Student: The target is a lipoyl-binding domain-containing protein from Planctomycetota, with this sequence: MTREILTLRVRREGEHVLVEAPSVGHFTESVAPGGALLAGAKAGVLITLGRAFDLVVPEGVAGVVDGPVHERVHAPVGYGTLLYRLRPLEGASAAQASAAAQESKGAPTFRSPSAGRFWHRAAPGEPALAKAGDVIEAGKPLGLIEVMKTFTLVTYQPTGGLPARARIVRVLASDGAEVAEKAPLFELEPA

The starting minibinder is: MSDRRMDEIIRELLGFVEELQEGMSNEEVIEQARHAVAIYEEEDQAELIRRFRRRLREFRAAR

A model of the two together, with the target as the first chain:
């Protein structure tokens, strides 16, 4: 089962970037000092309100973790609690961090905003709203979610580290399939 | 969202308040809750915050 995602808060303080918790909860799976964080990378897990979220580094953020060390397995945190201080990437470190991030990074995935039955097309006999090979940007219709005869348009929203402009690698949810909230719908790649 | 589920969420939010609330005002705690419930539908968010605000007052008045 793929975990849900929350985007980390960031603030800049001089040459450092402060990475902060986006919500109350218990923080685990922290990145140790010396580790690199790049946009879209997982930087820990937040357990809150009965759910577990992968914490993802927001767009435009890069750096090497300078601290703090997180010794507790499940540390209590709140909105704005400091999770990492990032020092600037150096030239060689930046190259190494970028290569490692690309190598280890899972494919960006657009997920359902709600539970329901996922439909590829607006009406029978019409073409699919989105298909493999399509280039998409914010606002592009991707499909419909049906709940109790109510249909909601699903549009591309490049949040949570998703590319602002993406190509659909493949459609992950079948036409008419029952999907859970956050179920994977489309595998993406930066375009 | 069911009343039972909302009540569970509010209890969990109050538990986080106990763990983290050194010196926070009611409005600061409510802001913490707003960020936490942002994962839910907008109408559920509003109702959760309305209920949490009421429960927070009761919780702090008892102390």
């Amino acid at each position: 089962m793929t975990r849900e995602i929350l985007t980390l808060r960031v603030r800049r303080e001089g040459e450092h970037v402060l990475v902060e918790a986006p919500s109350v909860g218990h923080f685990t799976e922290s990145v140790a000092p010396g580790g690199a964080l790049l946009a879209g990378a997982k930087a820990g897990v937040l357990i809150t309100l009965g759910r577990a979220f992968d914490l993802v580094v927001p767009e435009g953020v890069a750096g090497v973790v300078d601290g703090p060390v997180h010794e507790r397995v499940h540390a209590p945190v709140g909105y704005g609690t400091l999770l990492y201080r990032l020092r600037p990437l150096e030239g060689a470190s930046a190259a190494q961090a970028s290569a490692a991030a690309q190598e280890s990074k899972g494919a960006p995935t657009f997920r359902s905003p709600s539970a329901g039955r996922f439909w590829h097309r607006a009406a029978p006999g019409e073409p699919a709203l989105a298909k493999a090979g399509d280039v998409i940007e914010a606002g592009k219709p991707l499909g419909l979610i049906e709940v109790m005869k109510t249909f909601t348009l699903v549009t591309y929203q490049p949040t949570g580290g998703l590319p602002a402009r993406a190509r659909i690698v493949r459609v992950l949810a079948s036409d008419g399939a029952e999907v859970a909230e956050k179920a994977p719908l489309f595998e993406l790649e930066p375009a | 969202m069911s009343d039972r589920r909302m009540d569970e969420i509010i209890r969990e939010l109050l538990g986080f308040v106990e763990e983290l609330q050194e010196g926070m005002s009611n409005e600061e705690v409510i802001e913490q809750a707003r960020h936490a419930v942002a994962i839910y539908e907008e109408e559920d968010q509003a109702e959760l915050i309305r209920r949490f605000r009421r429960r927070l007052r009761e919780f702090r008045a008892a102390r």

Tutor: Every structure and outcome here is a computer model's prediction, with no laboratory measurement behind it.

Student: The first step is H35L, in the binder's second helix, where the histidine rests against the target's Y79. What happens?

Tutor: Predicted affinity decreases sharply, and the model cannot place the variant on the target with confidence. Leucine keeps some bulk but has neither a flat ring nor polar nitrogens, and either may matter beside a tyrosine. The starting design remains the current lead.

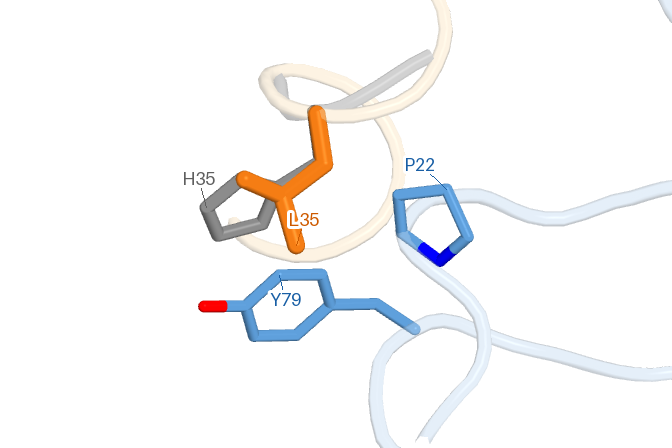
H35L is shown on the earlier design's pose near the target's P22 and Y79, with the old side chain gray, the new one orange and target residues blue. Only one of the repeated predictions is pictured each time, with dashes for its possible hydrogen bonds; the discussion ignores those that don't recur across predictions.

Student: One turn along that helix, I39 lies against the target's R51 and F53. How does I39T fare?

Tutor: Predicted affinity is essentially unchanged, so I39 stays. Threonine still touches F53 and forms a hydrogen bond to R51, while the binder's Y40 shifts from the target's L49 to R51. The polar contact may make up for the smaller hydrophobic surface.

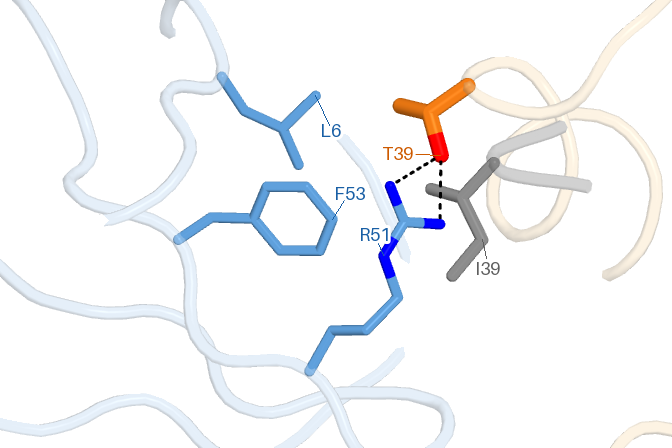
I39T is shown with the target's L6, R51 and F53.

Student: What about H35N, in place of the histidine that meets the target's Y79?

Tutor: The calculation disfavors it, and no reliable binding position emerges. Asparagine can mimic some of histidine's hydrogen bonding, so polarity alone seems insufficient.

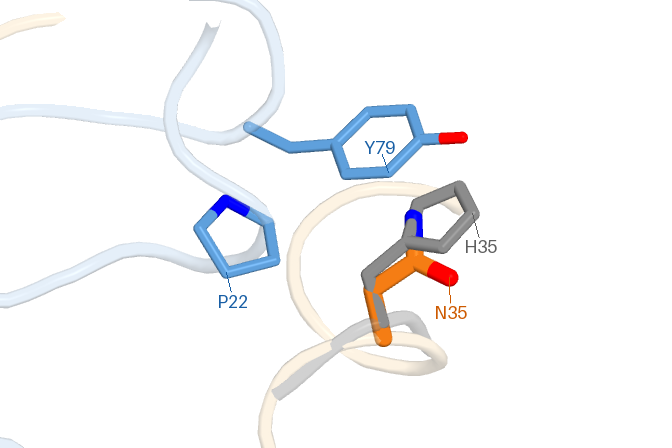
H35N is shown with the target's P22 and Y79.

Student: And H35M, at that same contact with Y79?

Tutor: Predicted affinity decreases here too, with the placement again uncertain. Methionine is flexible and often sits well against aromatic rings, yet it apparently cannot stand in for histidine's own ring. H35 stays.

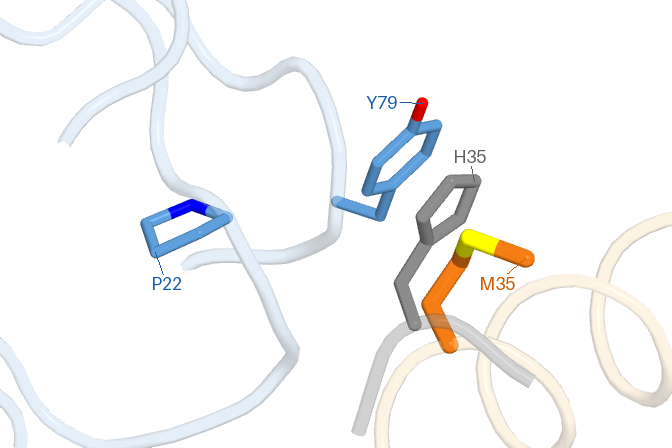
H35M is shown with the target's P22 and Y79.

Student: Next is I9E/E41K. I9, in the first helix, touches the target's L49, while E41, in a binder loop, has no lasting contact with the target.

Tutor: The pair is disfavored by the calculation and dropped, with no dependable model of the complex. A charged glutamate is a poor partner for leucine, which could explain it. But the charge reversal at 41 comes in the same step, so neither substitution can be blamed alone.

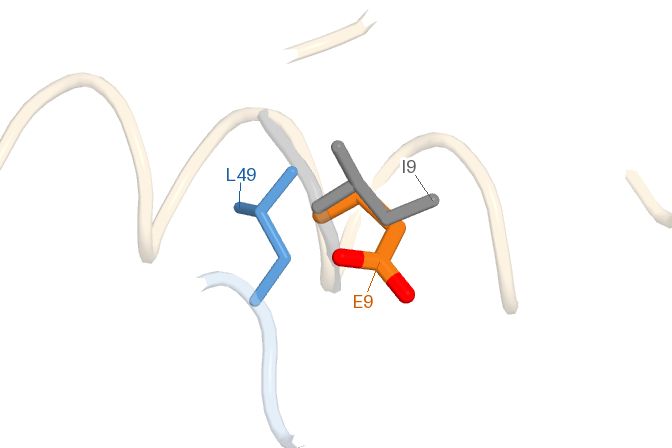
I9E, one of the pair, is shown with the target's L49.

Student: What does Q21L do? The glutamine sits in the loop after the binder's first helix and makes no consistent target contact.

Tutor: Predicted affinity increases greatly, and this variant becomes the current lead. The leucine makes no consistent target contact either, so the contacts don't explain the gain. It might steady the loop or the way the helices sit together, but that is conjecture.

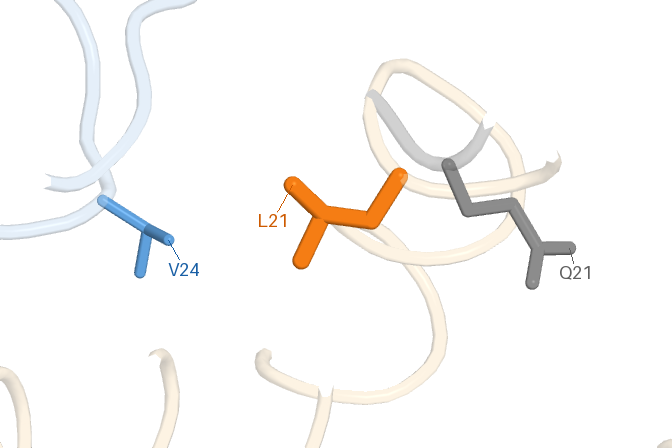
Q21L is shown with the target's V24.

Student: Then comes D7E in the first helix, where the aspartate has no regular partner on the target.

Tutor: The calculation sees no real difference, and the current lead keeps D7. Glutamate also stays clear of the target. Keeping the charge and adding one carbon probably matters little away from the interface.

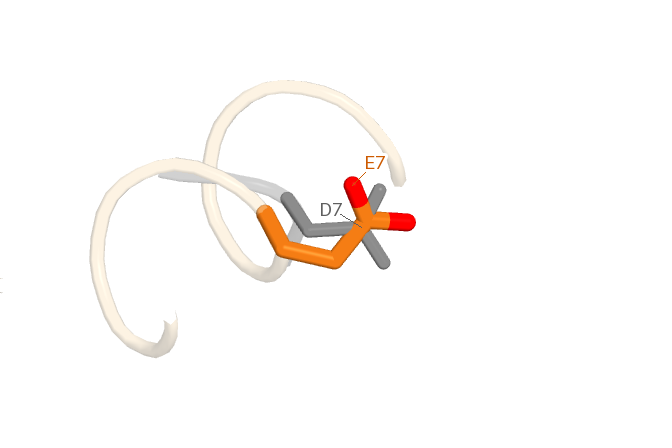
D7E is shown, with no target residue close enough to draw.

Student: L13, also in the first helix, nestles against the target's L49. What is the result of L13Y?

Tutor: It is strongly disfavored by the calculation, which no longer settles on a convincing complex. The binder's I9, E12 and L13 all gather around L49, so there may be too little room for a rigid ring with a polar tip. L13 is retained.

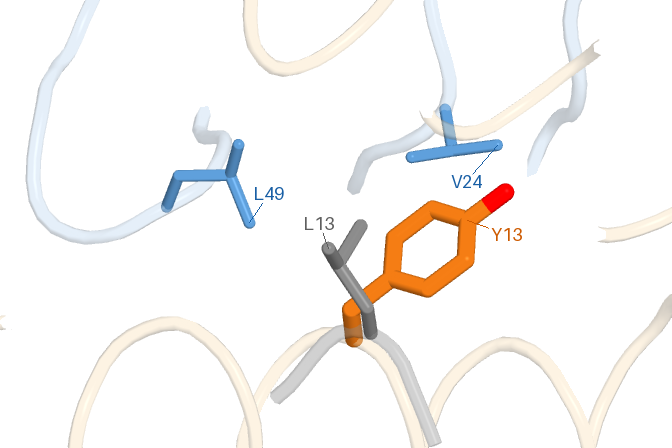
L13Y is shown with the target's V24 and L49.

Student: A36, in the second helix, only grazes the target's S23, V24 and L49. How about A36R?

Tutor: Predicted affinity decreases steeply, and the model loses confidence in where the binder sits. Light contact need not mean spare room. Alanine probably lets the helix approach closely, whereas arginine would force a long, charged chain between hydrophobic residues. A36 stays.

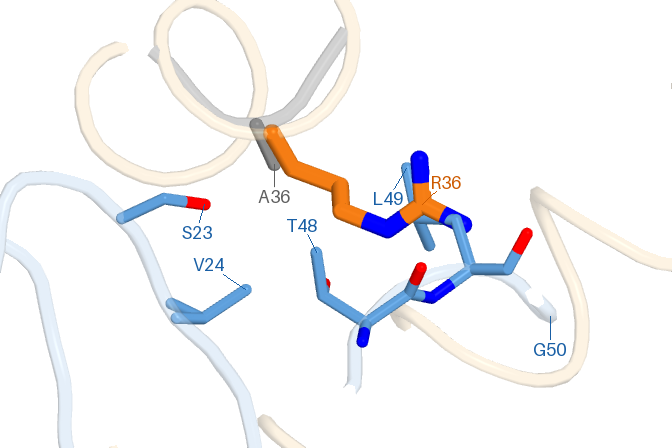
A36R is shown on the earlier design's pose with the target's S23, V24, T48, L49 and G50.

Student: Now D7E/L20I. D7 has no target partner, and L20, at the end of the first helix, leans on the target's P76 and V77.

Tutor: The calculation favors this pair, and both substitutions enter the current lead. E7 still has no steady contact, while I20 touches V24 and P76, and the binder's L21 now reaches V24 too. Some contacts disappear: the binder's F16, E19 and Y40 stop packing against the target's H26, P76 and L49, respectively.

Since D7E alone made no real difference, L20I is the likelier cause. Isoleucine branches closer to the backbone, which may suit the hydrophobic surface around V24.

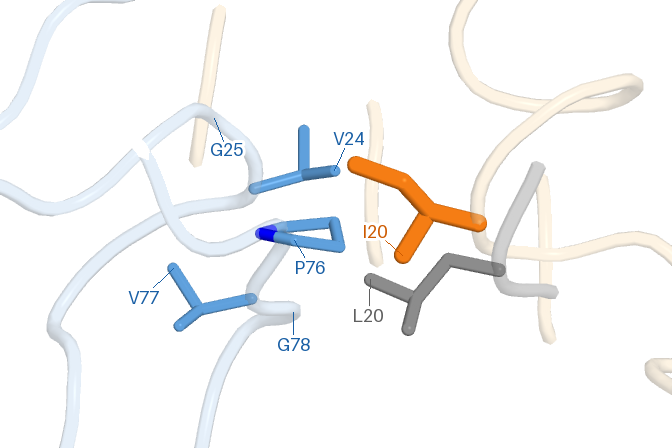
L20I is shown with the target's V24, G25, P76, V77 and G78.

Student: With the binder's L21 now against the target's V24, what does L21P do?

Tutor: A large decrease in predicted affinity follows, with no trustworthy placement of the binder. Proline lacks leucine's reach, restricts the backbone and removes a backbone hydrogen bond donor, any of which could upset this loop. The current lead keeps L21.

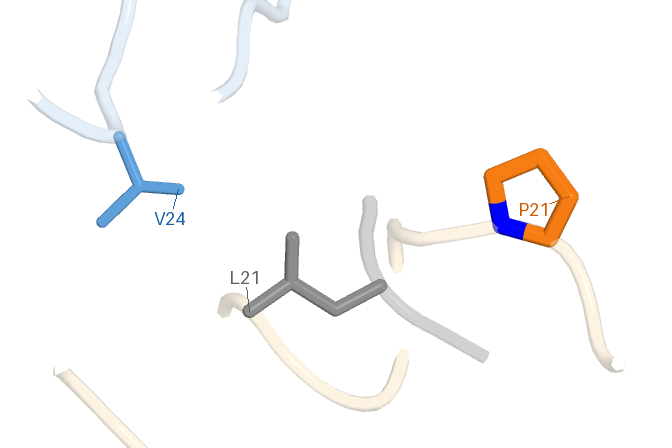
L21P is shown on the earlier design's pose with the target's V24.

Student: E19, in the first helix, forms a hydrogen bond with the target's H26. What about E19Q?

Tutor: Predicted affinity decreases, so E19 stays. Glutamine only brushes H26, and the hydrogen bond is gone. The two side chains are similar in shape, which suggests that the charged carboxylate is the better partner for this histidine.

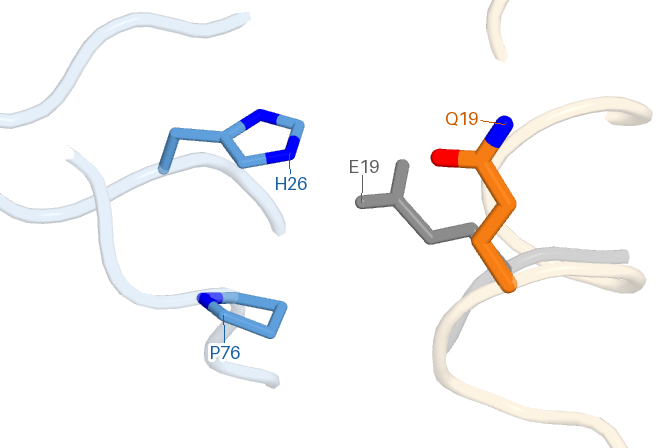
E19Q is shown with the target's H26 and P76.

Student: How does H35D fare, replacing the histidine beside the target's Y79?

Tutor: The calculation disfavors it heavily and gives no credible arrangement of the two proteins. Aspartate is short and costly to shield from water. With leucine, asparagine and methionine also disfavored, histidine's combination of a flat ring and polarity seems to be what suits this spot, so it remains.

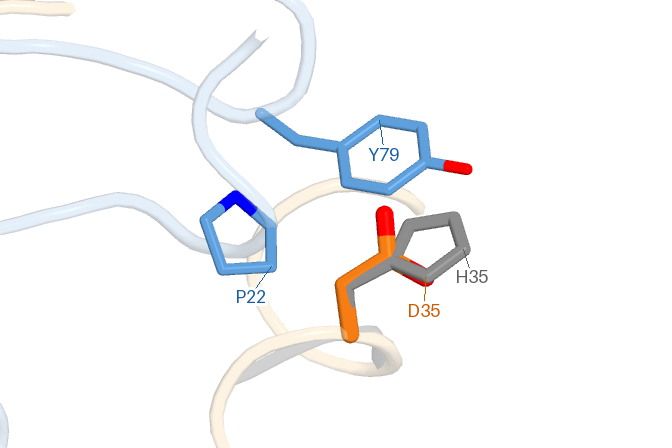
H35D is shown on the earlier design's pose with the target's P22 and Y79.

Student: Next is L21V, at the loop leucine that touches the target's V24.

Tutor: Predicted affinity decreases by a wide margin, and the substitution is dropped. Valine has no steady target contact, although the binder's Y40 regains the target's L49. Hydrophobicity alone seems not to be enough at 21. Leucine's length and shape may support the loop as well as reach V24, since it was favored over glutamine even before that contact appeared.

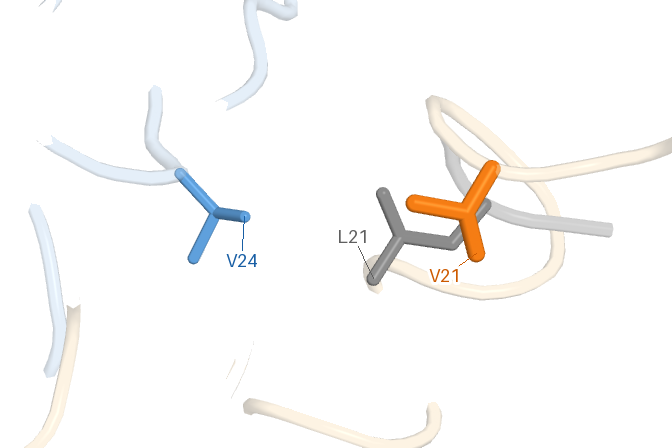
L21V is shown with the target's V24.

Student: Its neighbor I20 sits against the target's V24 and P76. What happens with I20G?

Tutor: This one is strongly disfavored by the calculation, so I20 stays. Glycine hardly touches P76 and loses V24. The binder's F16 and E19 recover their packing against the target's H26 and P76, respectively, but that does not compensate. Removing the side chain probably leaves a gap, and glycine may also loosen the helix end.

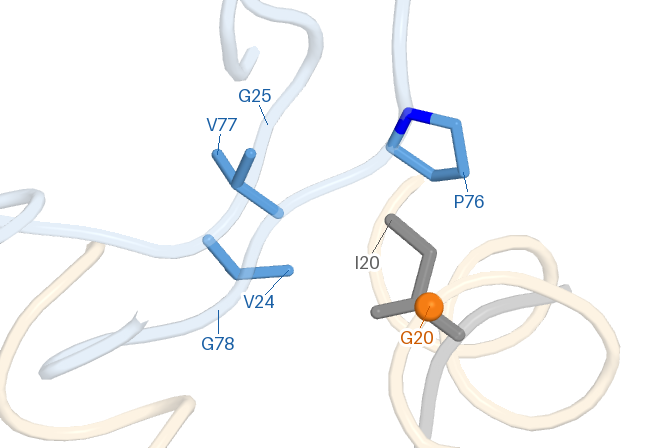
I20G is shown with the target's V24, G25, P76, V77 and G78.

Student: F16, in the first helix, lies over the target's V24 and G25. What does F16Y give?

Tutor: Predicted affinity increases, and Y16 joins the current lead. The ring keeps both contacts and adds packing against the target's L49, along with a hydrogen bond to its backbone. The binder's Y40 also returns to L49, while its R5 loses a hydrogen bond to that backbone. The likely benefit is that the new hydroxyl finds a partner without sacrificing the ring's fit.

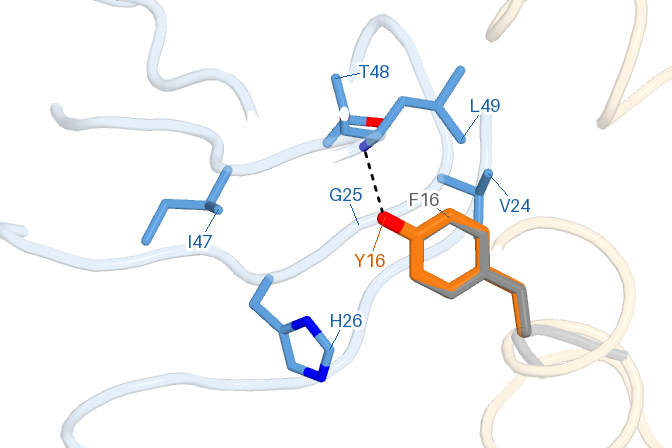
F16Y is shown, with the old binder laid onto the new pose, among the target's V24, G25, H26, I47, T48 and L49.

Student: What about E19R/I20E? E19 hydrogen-bonds to the target's H26, and I20 now contacts V24, G25 and P76.

Tutor: The calculation disfavors the pair, leaving the current lead as it is. R19 has no stable target contact. E20 takes over the hydrogen bond to H26 and lies against V24, H26 and P76. Moving the acid there may cost more than it returns by placing a charge on a hydrophobic patch, though this step cannot separate the two substitutions.

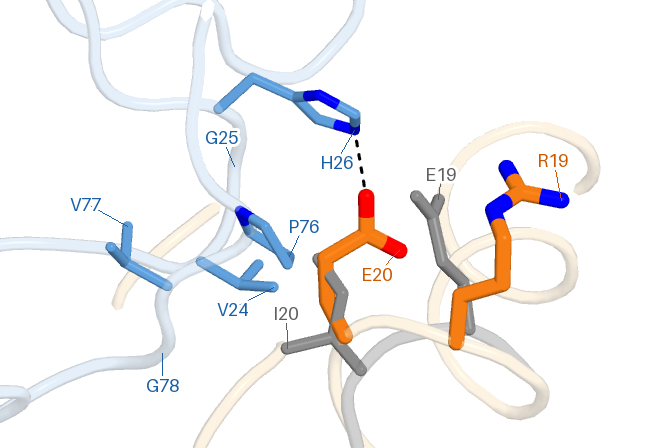
E19R/I20E is shown with the target's V24, G25, H26, P76, V77 and G78.

Student: Which design is best overall?

Tutor: The one carrying D7E/F16Y/L20I/Q21L. Its predicted affinity is far higher than the starting design's, and its interface is modelled with confidence.

Its sequence is: MSDRRMEEIIRELLGYVEEILEGMSNEEVIEQARHAVAIYEEEDQAELIRRFRRRLREFRAAR

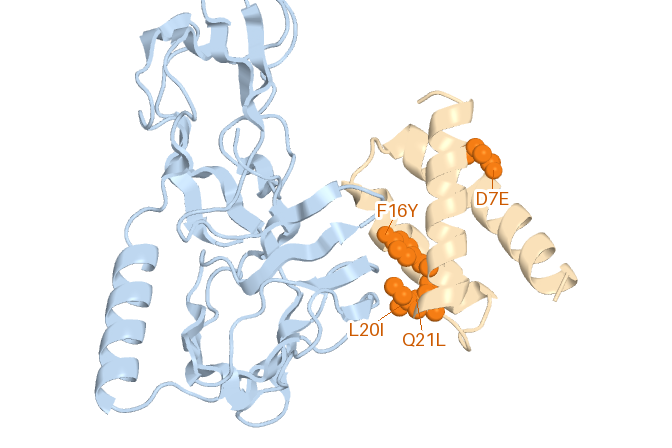
The whole final complex is shown with the target pale blue, the binder pale orange and the side chains that differ from the start as orange spheres.

Student: So what does this target want from a binder?

Tutor: The predictions favor hydrophobic side chains fitted around the target's L49 and V24, with a few well-placed hydrogen bonds. The binder's I9, E12, L13 and Y40 surround L49, and E12 bonds to the backbone of the target's G50. Tyrosine at 16 spans V24 and L49 and bonds to the L49 backbone. Isoleucine at 20 covers V24, G25 and P76, leucine is preferred at 21, and glutamate at 19 pairs with the target's H26.

On the second helix, the calculation favors histidine at 35 against the target's Y79, whose backbone bonds to the binder's Q32. Position 39 accepts isoleucine or threonine beside the target's R51 and F53, and position 7 tolerates either acid.

The predictions argue against a bulky ring at 13, a long charged chain in place of the small A36, glycine at 20, and glutamine, proline or valine at 21. They also disfavor neutralizing E19 and every tested replacement for H35. Charges at the hydrophobic positions 9 and 20 look unfavorable too, though that evidence comes only from paired substitutions.